# Editing a minibinder against a bacterial SRPBCC family protein

Target sequence: MSDDGQLGTDTVVRFERVLPGPIERVWAYLTTSAHLAGWLGEGTIEPRAGGAVDIGKGHIRGIVTQWKPPRLLAYTWNVFGPDDVESPFPESYVMIELKPHGDDVLLTLTHRPILAGFEGLTRTGWHTLLDMLGALLRGEEPEPRQVLMERNRLRYGVEKLPG

Starting binder sequence: MKKYTLEEVKELLKEFRAVAKKMDEDDRDDFLFFFEGGLEILIRKIEKSGGSSSVLTEDEQKFLDFQKKFVKKRKKKQQ

Predicted complex (target, then binder):
Amino acid sequence: MSDDGQLGTDTVVRFERVLPGPIERVWAYLTTSAHLAGWLGEGTIEPRAGGAVDIGKGHIRGIVTQWKPPRLLAYTWNVFGPDDVESPFPESYVMIELKPHGDDVLLTLTHRPILAGFEGLTRTGWHTLLDMLGALLRGEEPEPRQVLMERNRLRYGVEKLPG
Amino acid sequence: MKKYTLEEVKELLKEFRAVAKKMDEDDRDDFLFFFEGGLEILIRKIEKSGGSSSVLTEDEQKFLDFQKKFVKKRKKKQQ
């Protein structure tokens, strides 16, 4: 078609949450396998740029792109179904930034690019996961993931087809 | 370019749900929500266009191809 550069736009999902501190504890919940299991899923994030990300037995695979404790974690995000050798989705990027917020911590999460039409599903997923993270940091038992997913699906207008 | 009919995508959703009911609960979580939701999104997109699957992009076609392969594999293993 054209040799010219093209303009494009990316859909971004962004969340902000105020979480109890200290900031190093929040960082540990974002990065340590024992804590990750309680909200994001079983898996590992190797603690360095270039480190491997594997969450949910290969469901999410990626590479750490930024590792700046306790303030900035970024990694690539590739979604795989069971038994996949290739992801059916384009690679995307997650960035999590932590800033002091009085005695608390402001967490900002962005995920981009989001495939057109999948915005509601993505918002539902991250809202659920961040609700679980918040509960854990407050010393509470999170509601079951399925209950949160159903409530947040309705919040974001994600309709299910009958049948 | 291969085009799915609306009926074919609806059948694929039905088959996906049948396969998903037989999966281990631990395997069902976020994967099923996103992949089932994706099929529902594409059905609504086709319906909104008056039933023409020509509105699906190449990436959306790839997603459907992936879903067909997934369902076929799981049906075999769940016998």

The target, a bacterial SRPBCC family protein, offers this three-helix, 79-residue binder a site made largely of loops. Binder helix 2 rests phenylalanines against the target's V79, F89, F118 and L121. Helix 3 lies along target residues 82–89, while binder R17 and E40 hydrogen-bond to the backbone of the target's C-terminal tail.

None of these binders has been made or assayed; all structures and binding effects are computed. Each mutant is compared with the parent, the best design so far.

## R17->I, F31->V, G37->H

What happens with branched side chains in helices 1 and 2, plus a histidine replacing glycine?

Result: The mutant is predicted to bind more weakly. Binder H37 adds a hydrogen bond to target G117, but I17 cannot reproduce arginine's bonds to the target's tail, and the short V31 loses target H59, G81 and P82.

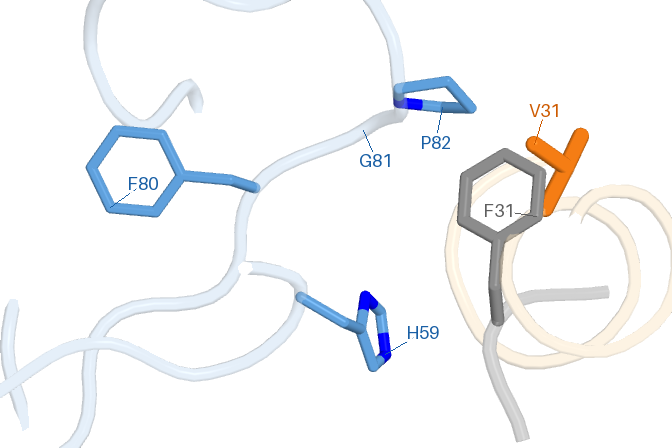
F31->V near target H59, G81 and P82, with the old side chain gray, the new one orange and target residues blue. Only one of the repeated predictions is pictured each time, with dashes for its possible hydrogen bonds; the text goes by what most predictions agree on, which may be fewer bonds.

## F34->L, E36->A, E40->R, F66->Y

How does helix 2 fare with fewer acids and a leucine, alongside a helix 3 tyrosine?

Result: These edits are expected to hurt. Binder A36 forfeits the salt bridge to target K160. R40 pairs with target E159, but neither it nor R17 now bonds to target L161. A looser hold on the tail may outweigh Y66's new hydrogen bonds.

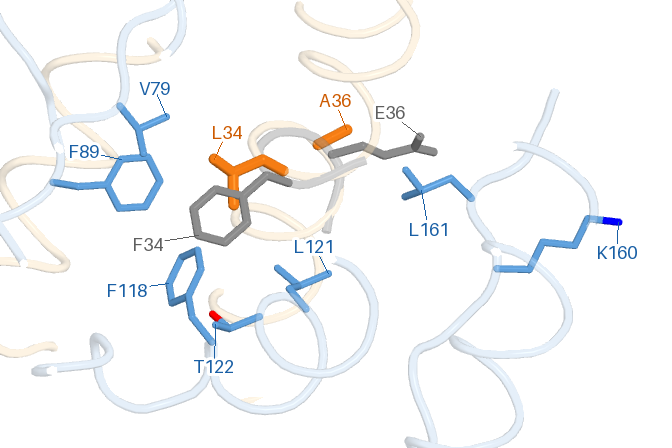
F34->L and E36->A with target V79, F89, F118 and K160.

## F34->G, F66->L

What if helices 2 and 3 each give up a ring?

Result: Predicted binding is about the same. Binder G34 abandons target F89 and F118, while L66 keeps nonpolar contact with target P88. Neither ring appears essential.

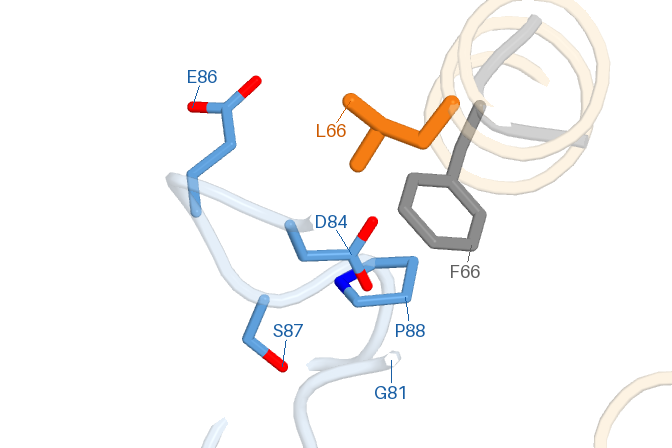
F66->L beside target D84, E86 and P88.

## R17->Y, F34->Q, F35->L, F66->L

And if three phenylalanines go, while helix 1 gains a tyrosine?

Result: The mutant is far less likely to bind, by the model. Binder Y17 loses the hydrogen bonds to target L161 and P162. Q34 puts a polar amide against nonpolar target V79 and F89, and L35 retains only target F89. Each could contribute.

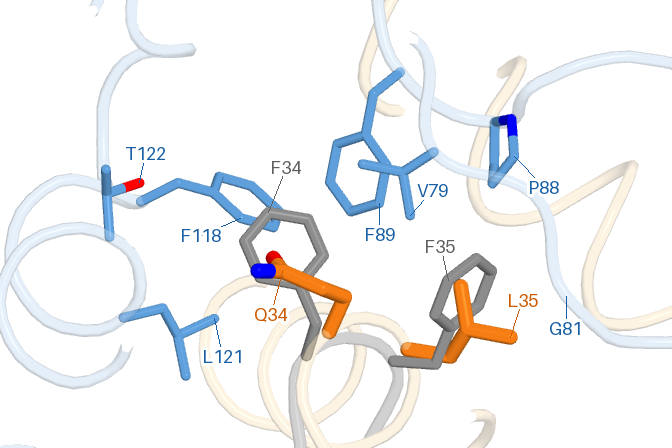
F34->Q and F35->L near target V79, P88 and F89.

## F31->K, E40->N, K73->D

What does redistributing charge across helices 2 and 3 do?

Result: The edits are predicted to be harmless, with little change. Binder K31 still lies against target H59 and P82. N40 loses its backbone bond to target L161, but R17 keeps its hold and also reaches target G163, perhaps compensating.

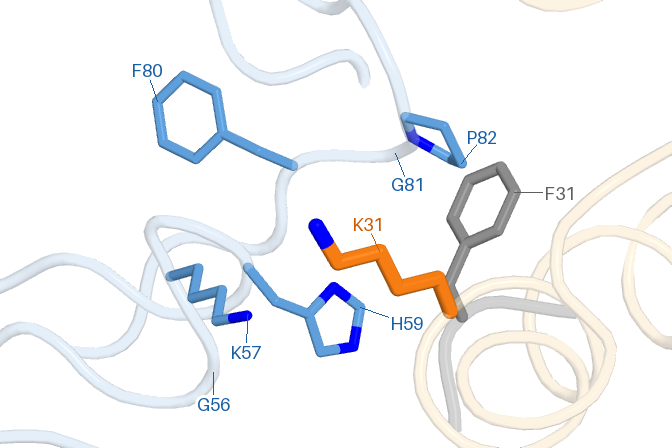
F31->K beside target H59, G81 and P82.

## F33->Y, E40->K

How does helix 2 take an added hydroxyl and a charge reversal?

Result: This pair is predicted to diminish binding sharply. Binder Y33 keeps most of its packing, but K40 only grazes the target's tail, possibly repelled by target K160. Binder R17 and E36 lose their bonds to the tail too.

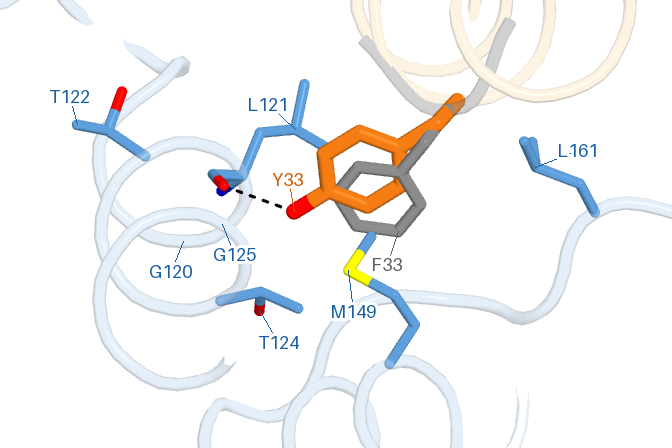
F33->Y among target L121, T124 and M149.

## D29->E, F31->Y, F66->Y

What about a longer acid in helix 2, with tyrosines in helices 2 and 3?

Result: The mutant is predicted to bind more tightly and becomes the parent. Binder E29 and Y31 keep their predecessors' contacts. Y66 still rests on target P88, and now hydrogen-bonds to target D84 and the G81 backbone. That plausibly helps, although no mutant isolates it.

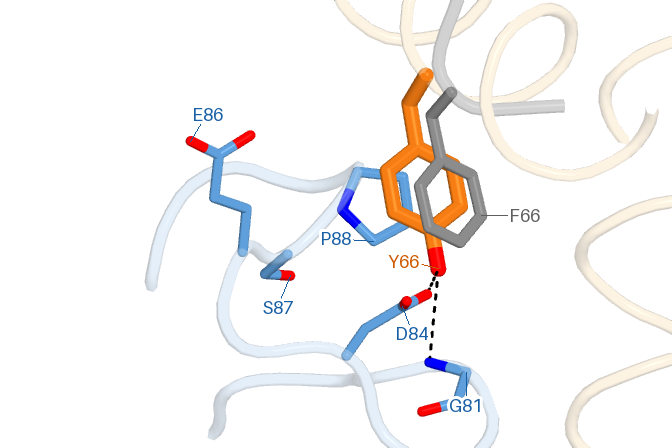
F66->Y with target G81, D84 and P88.

## D26->E, D30->N, F63->V

What follows from altering two aspartates in helix 2 and shrinking a helix 3 residue?

Result: Binding is predicted to be weaker. Binder E26 pairs with target K57 but sits near the like-charged target E42, and N30 swaps the target's R145 for H59. V63 keeps only target F89, losing P88 and F118, so reduced nonpolar packing may matter.

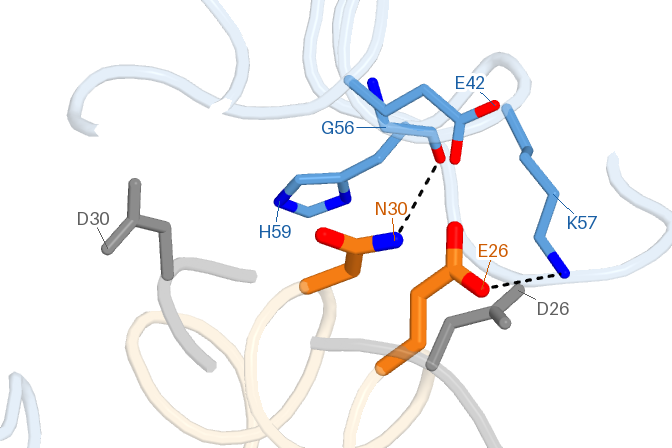
D30->N and D26->E near target E42, K57 and H59, with the old binder laid onto the new pose.

## D30->N, F35->L, I43->P, Y66->W

How do three helix 2 edits, including a proline, combine with tryptophan in helix 3?

Result: They are predicted to be very harmful. Binder L35 slips off target P88 and F89, and W66 loses the bond to target G81. Proline lacks the backbone NH a helix needs, so P43 may disturb neighboring E40 and R44, which lose bonds to the target's tail.

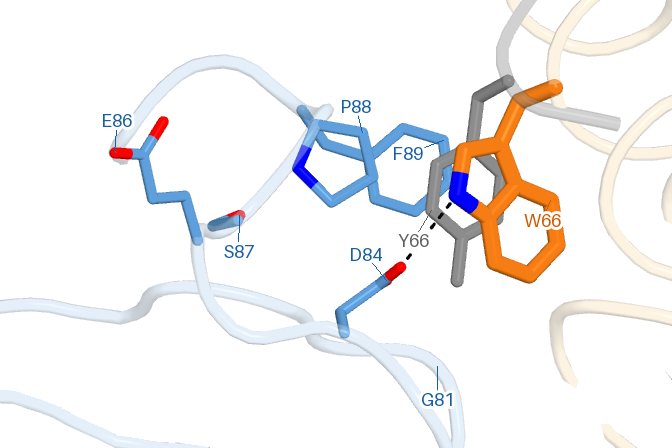
Y66->W beside target G81, D84, P88 and F89.

## F35->Q, Y66->E

What if polar side chains replace rings in helices 2 and 3?

Result: The model predicts little change in binding. Binder Q35 keeps only target F89, and E66 sits near the acidic target D84 and E86. Binder Y31's new contacts with target V79 and D84 may offset these apparent costs.

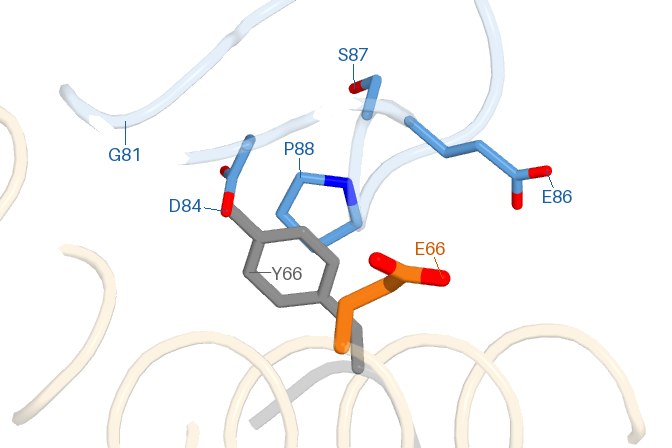
Y66->E near target D84, E86 and P88.

## F34->L, E60->H

How does leucine in helix 2 fare alongside histidine in helix 3?

Result: The pair is predicted to boost binding, and this mutant becomes the parent. Binder L34 fits against nonpolar target V79, F89 and F118, where this parent's F34 meets L121 and T122. Unlike the glutamate, H60 settles against target L115 and A116, hydrogen-bonding to the latter's backbone. Either edit could be responsible.

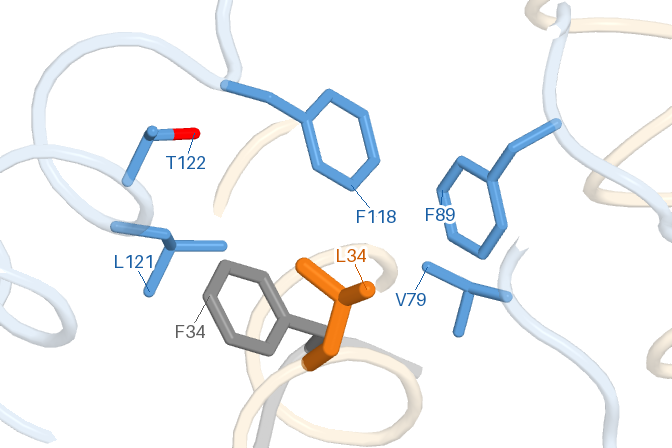
F34->L among target V79, F89, F118 and L121.

## A18->E, D30->N, I43->V, S53->P

What comes of edits spread over helix 1, helix 2 and a loop?

Result: They are expected neither to help nor to hurt much. Binder E18 and P53 lie outside the interface, and V43 still covers target L161. N30 gives up the salt bridge to target R145, which thus looks dispensable.

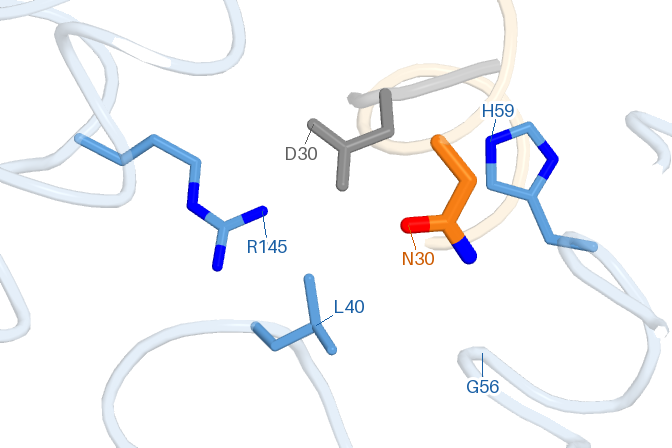
D30->N with target H59 and R145.

## F33->I, E40->M, Y66->W, K73->R

What about aliphatic residues in helix 2 and larger ones in helix 3?

Result: The mutant is predicted to bind much more weakly. Binder I33 retains only target M149. Uncharged M40 loses the salt bridge to target R153 and the bond to L161, and binder R17 releases the tail. R73's new pairing with target D84 apparently cannot compensate.

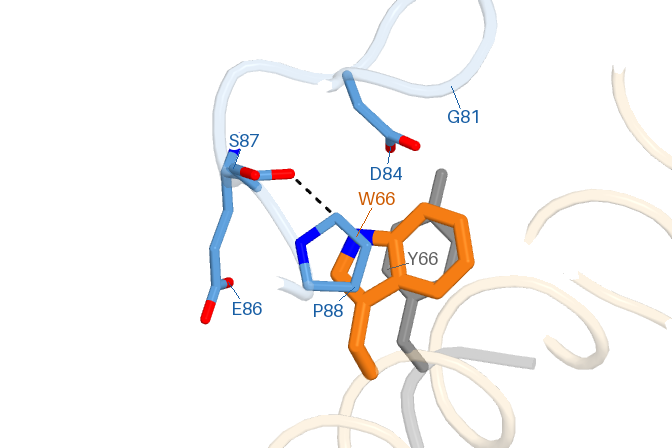
Y66->W near target G81, D84, E86 and P88.

## D30->E, Y31->Q

What if helix 2 lengthens an acid and trades a ring for an amide?

Result: Predicted binding hardly moves. Binder E30 preserves the salt bridge to target R145. Q31 leaves target G81 and P82 but hydrogen-bonds to the target's G56 backbone, perhaps an even exchange.

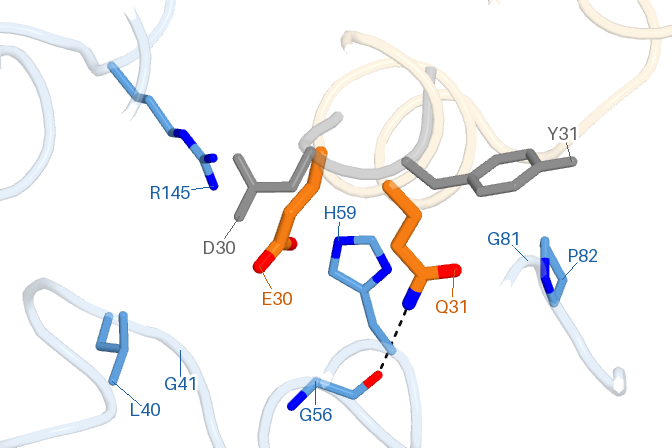
Y31->Q and D30->E near target G56, H59, P82 and R145.

## F33->L, I41->V, I46->L, R74->Q

How do three nonpolar swaps in helix 2 fare with one less charge in helix 3?

Result: The edits are predicted to be helpful, making this mutant the parent. Binder L33 keeps target T124 and M149 but loses L121 and R153. V41 holds the same contacts, L46 is off the interface, and Q74 drops the salt bridge to target D83. The contacts do not explain the gain.

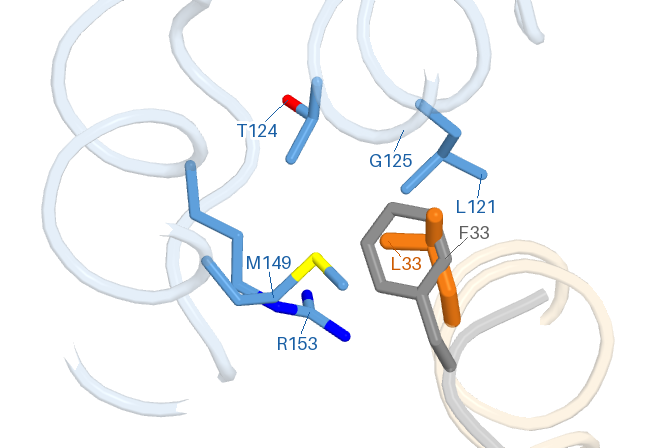
F33->L among target L121, T124, M149 and R153.

## F35->W, K73->I

What does a larger ring in helix 2 do, paired with isoleucine in helix 3?

Result: The mutant is about as likely to bind, by the model. Binder W35 extends its packing to target H59 and G81, while I73 loses the salt bridge to target D84. The effects may cancel, or both be small.

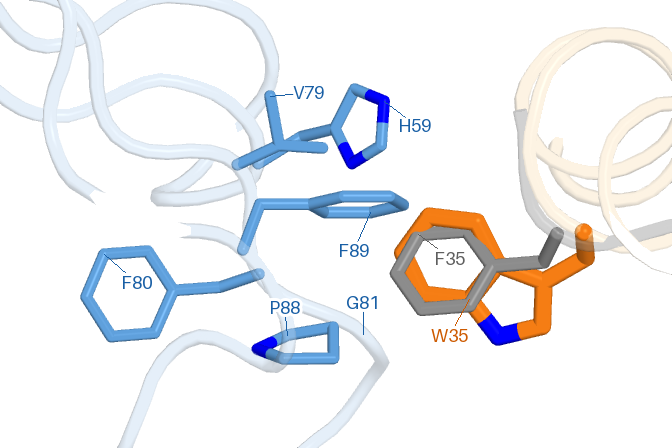
F35->W with target H59, V79, G81 and F89.

## R17->Y, L34->W, E40->Q

What happens when aromatics and an amide enter helices 1 and 2?

Result: The combination is expected to hurt badly. Binder Y17 and Q40 make no hydrogen bonds to the target's tail, and neutral Q40 loses the salt bridge to target R153. Bulky W34 meets only target F118, leaving V79, F89 and L121.

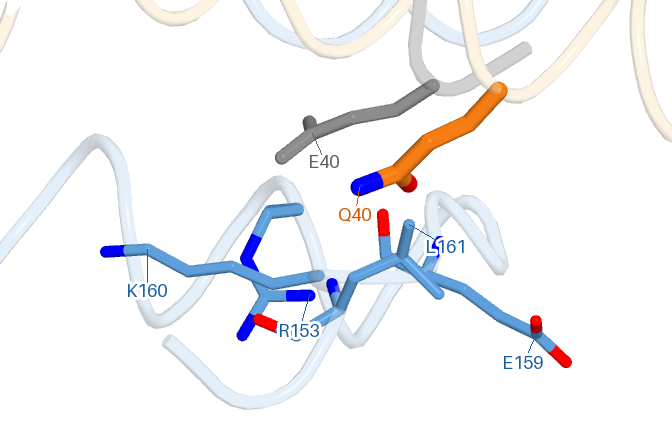
E40->Q beside target R153, K160 and L161.

## L32->I, L33->H, G37->W, E40->F

How does helix 2 respond to three new rings and an isoleucine?

Result: Weaker binding is predicted. Binder W37 and F40 press against the target's tail, but the pose shifts, perhaps to accommodate them. H33 loses target T124 and M149, and neither binder residue 40 nor R17 bonds to target L161.

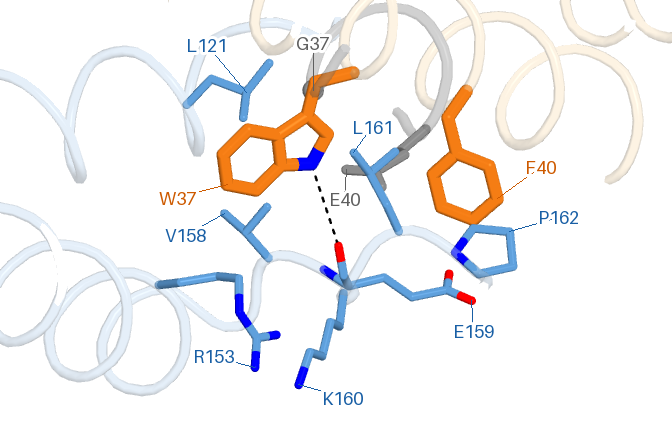
E40->F and G37->W near target L121, R153, V158 and L161.

## The final design

The best design carries D29->E, F31->Y, F33->L, F34->L, I41->V, I46->L, E60->H, F66->Y and R74->Q. It is predicted to bind far more tightly than the starting binder, with a confidently modelled interface.

Final sequence: MKKYTLEEVKELLKEFRAVAKKMDEDDREDYLLLFEGGLEVLIRKLEKSGGSSSVLTEDHQKFLDYQKKFVKKQKKKQQ

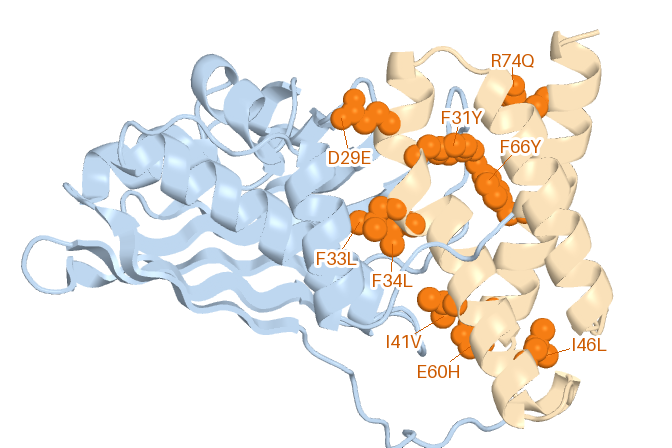
The final complex, with the target pale blue, the binder pale orange and side chains that differ from the start as orange spheres.

## What this target wants

The predictions favor a polar hold on the target's tail. Binder R17 bonds to the backbone of target L161 and P162, and every mutant that loses any of this fares worse. Glutamate suits binder position 40, near target R153 and K160; of its replacements, only asparagine appears in a mutant that holds level.

They also favor modest nonpolar side chains along binder helix 2: L33 against target T124 and M149, L34 against target V79 and F89, and V41 against target L121. Binder F35 and F63 flank target F89, though position 35 also tolerates tryptophan or glutamine. On helix 3, the favored H60 and Y66 combine packing with hydrogen bonds, near target A116 and D84 respectively. Binder positions 30 and 31 are more forgiving.

Because edits come in groups, the cautions are inferences. The predictions argue against replacing binder R17, or using a positive charge at 40, bulk at 37, tryptophan at 34 or 66, leucine at 35, valine at 63 or proline within helix 2.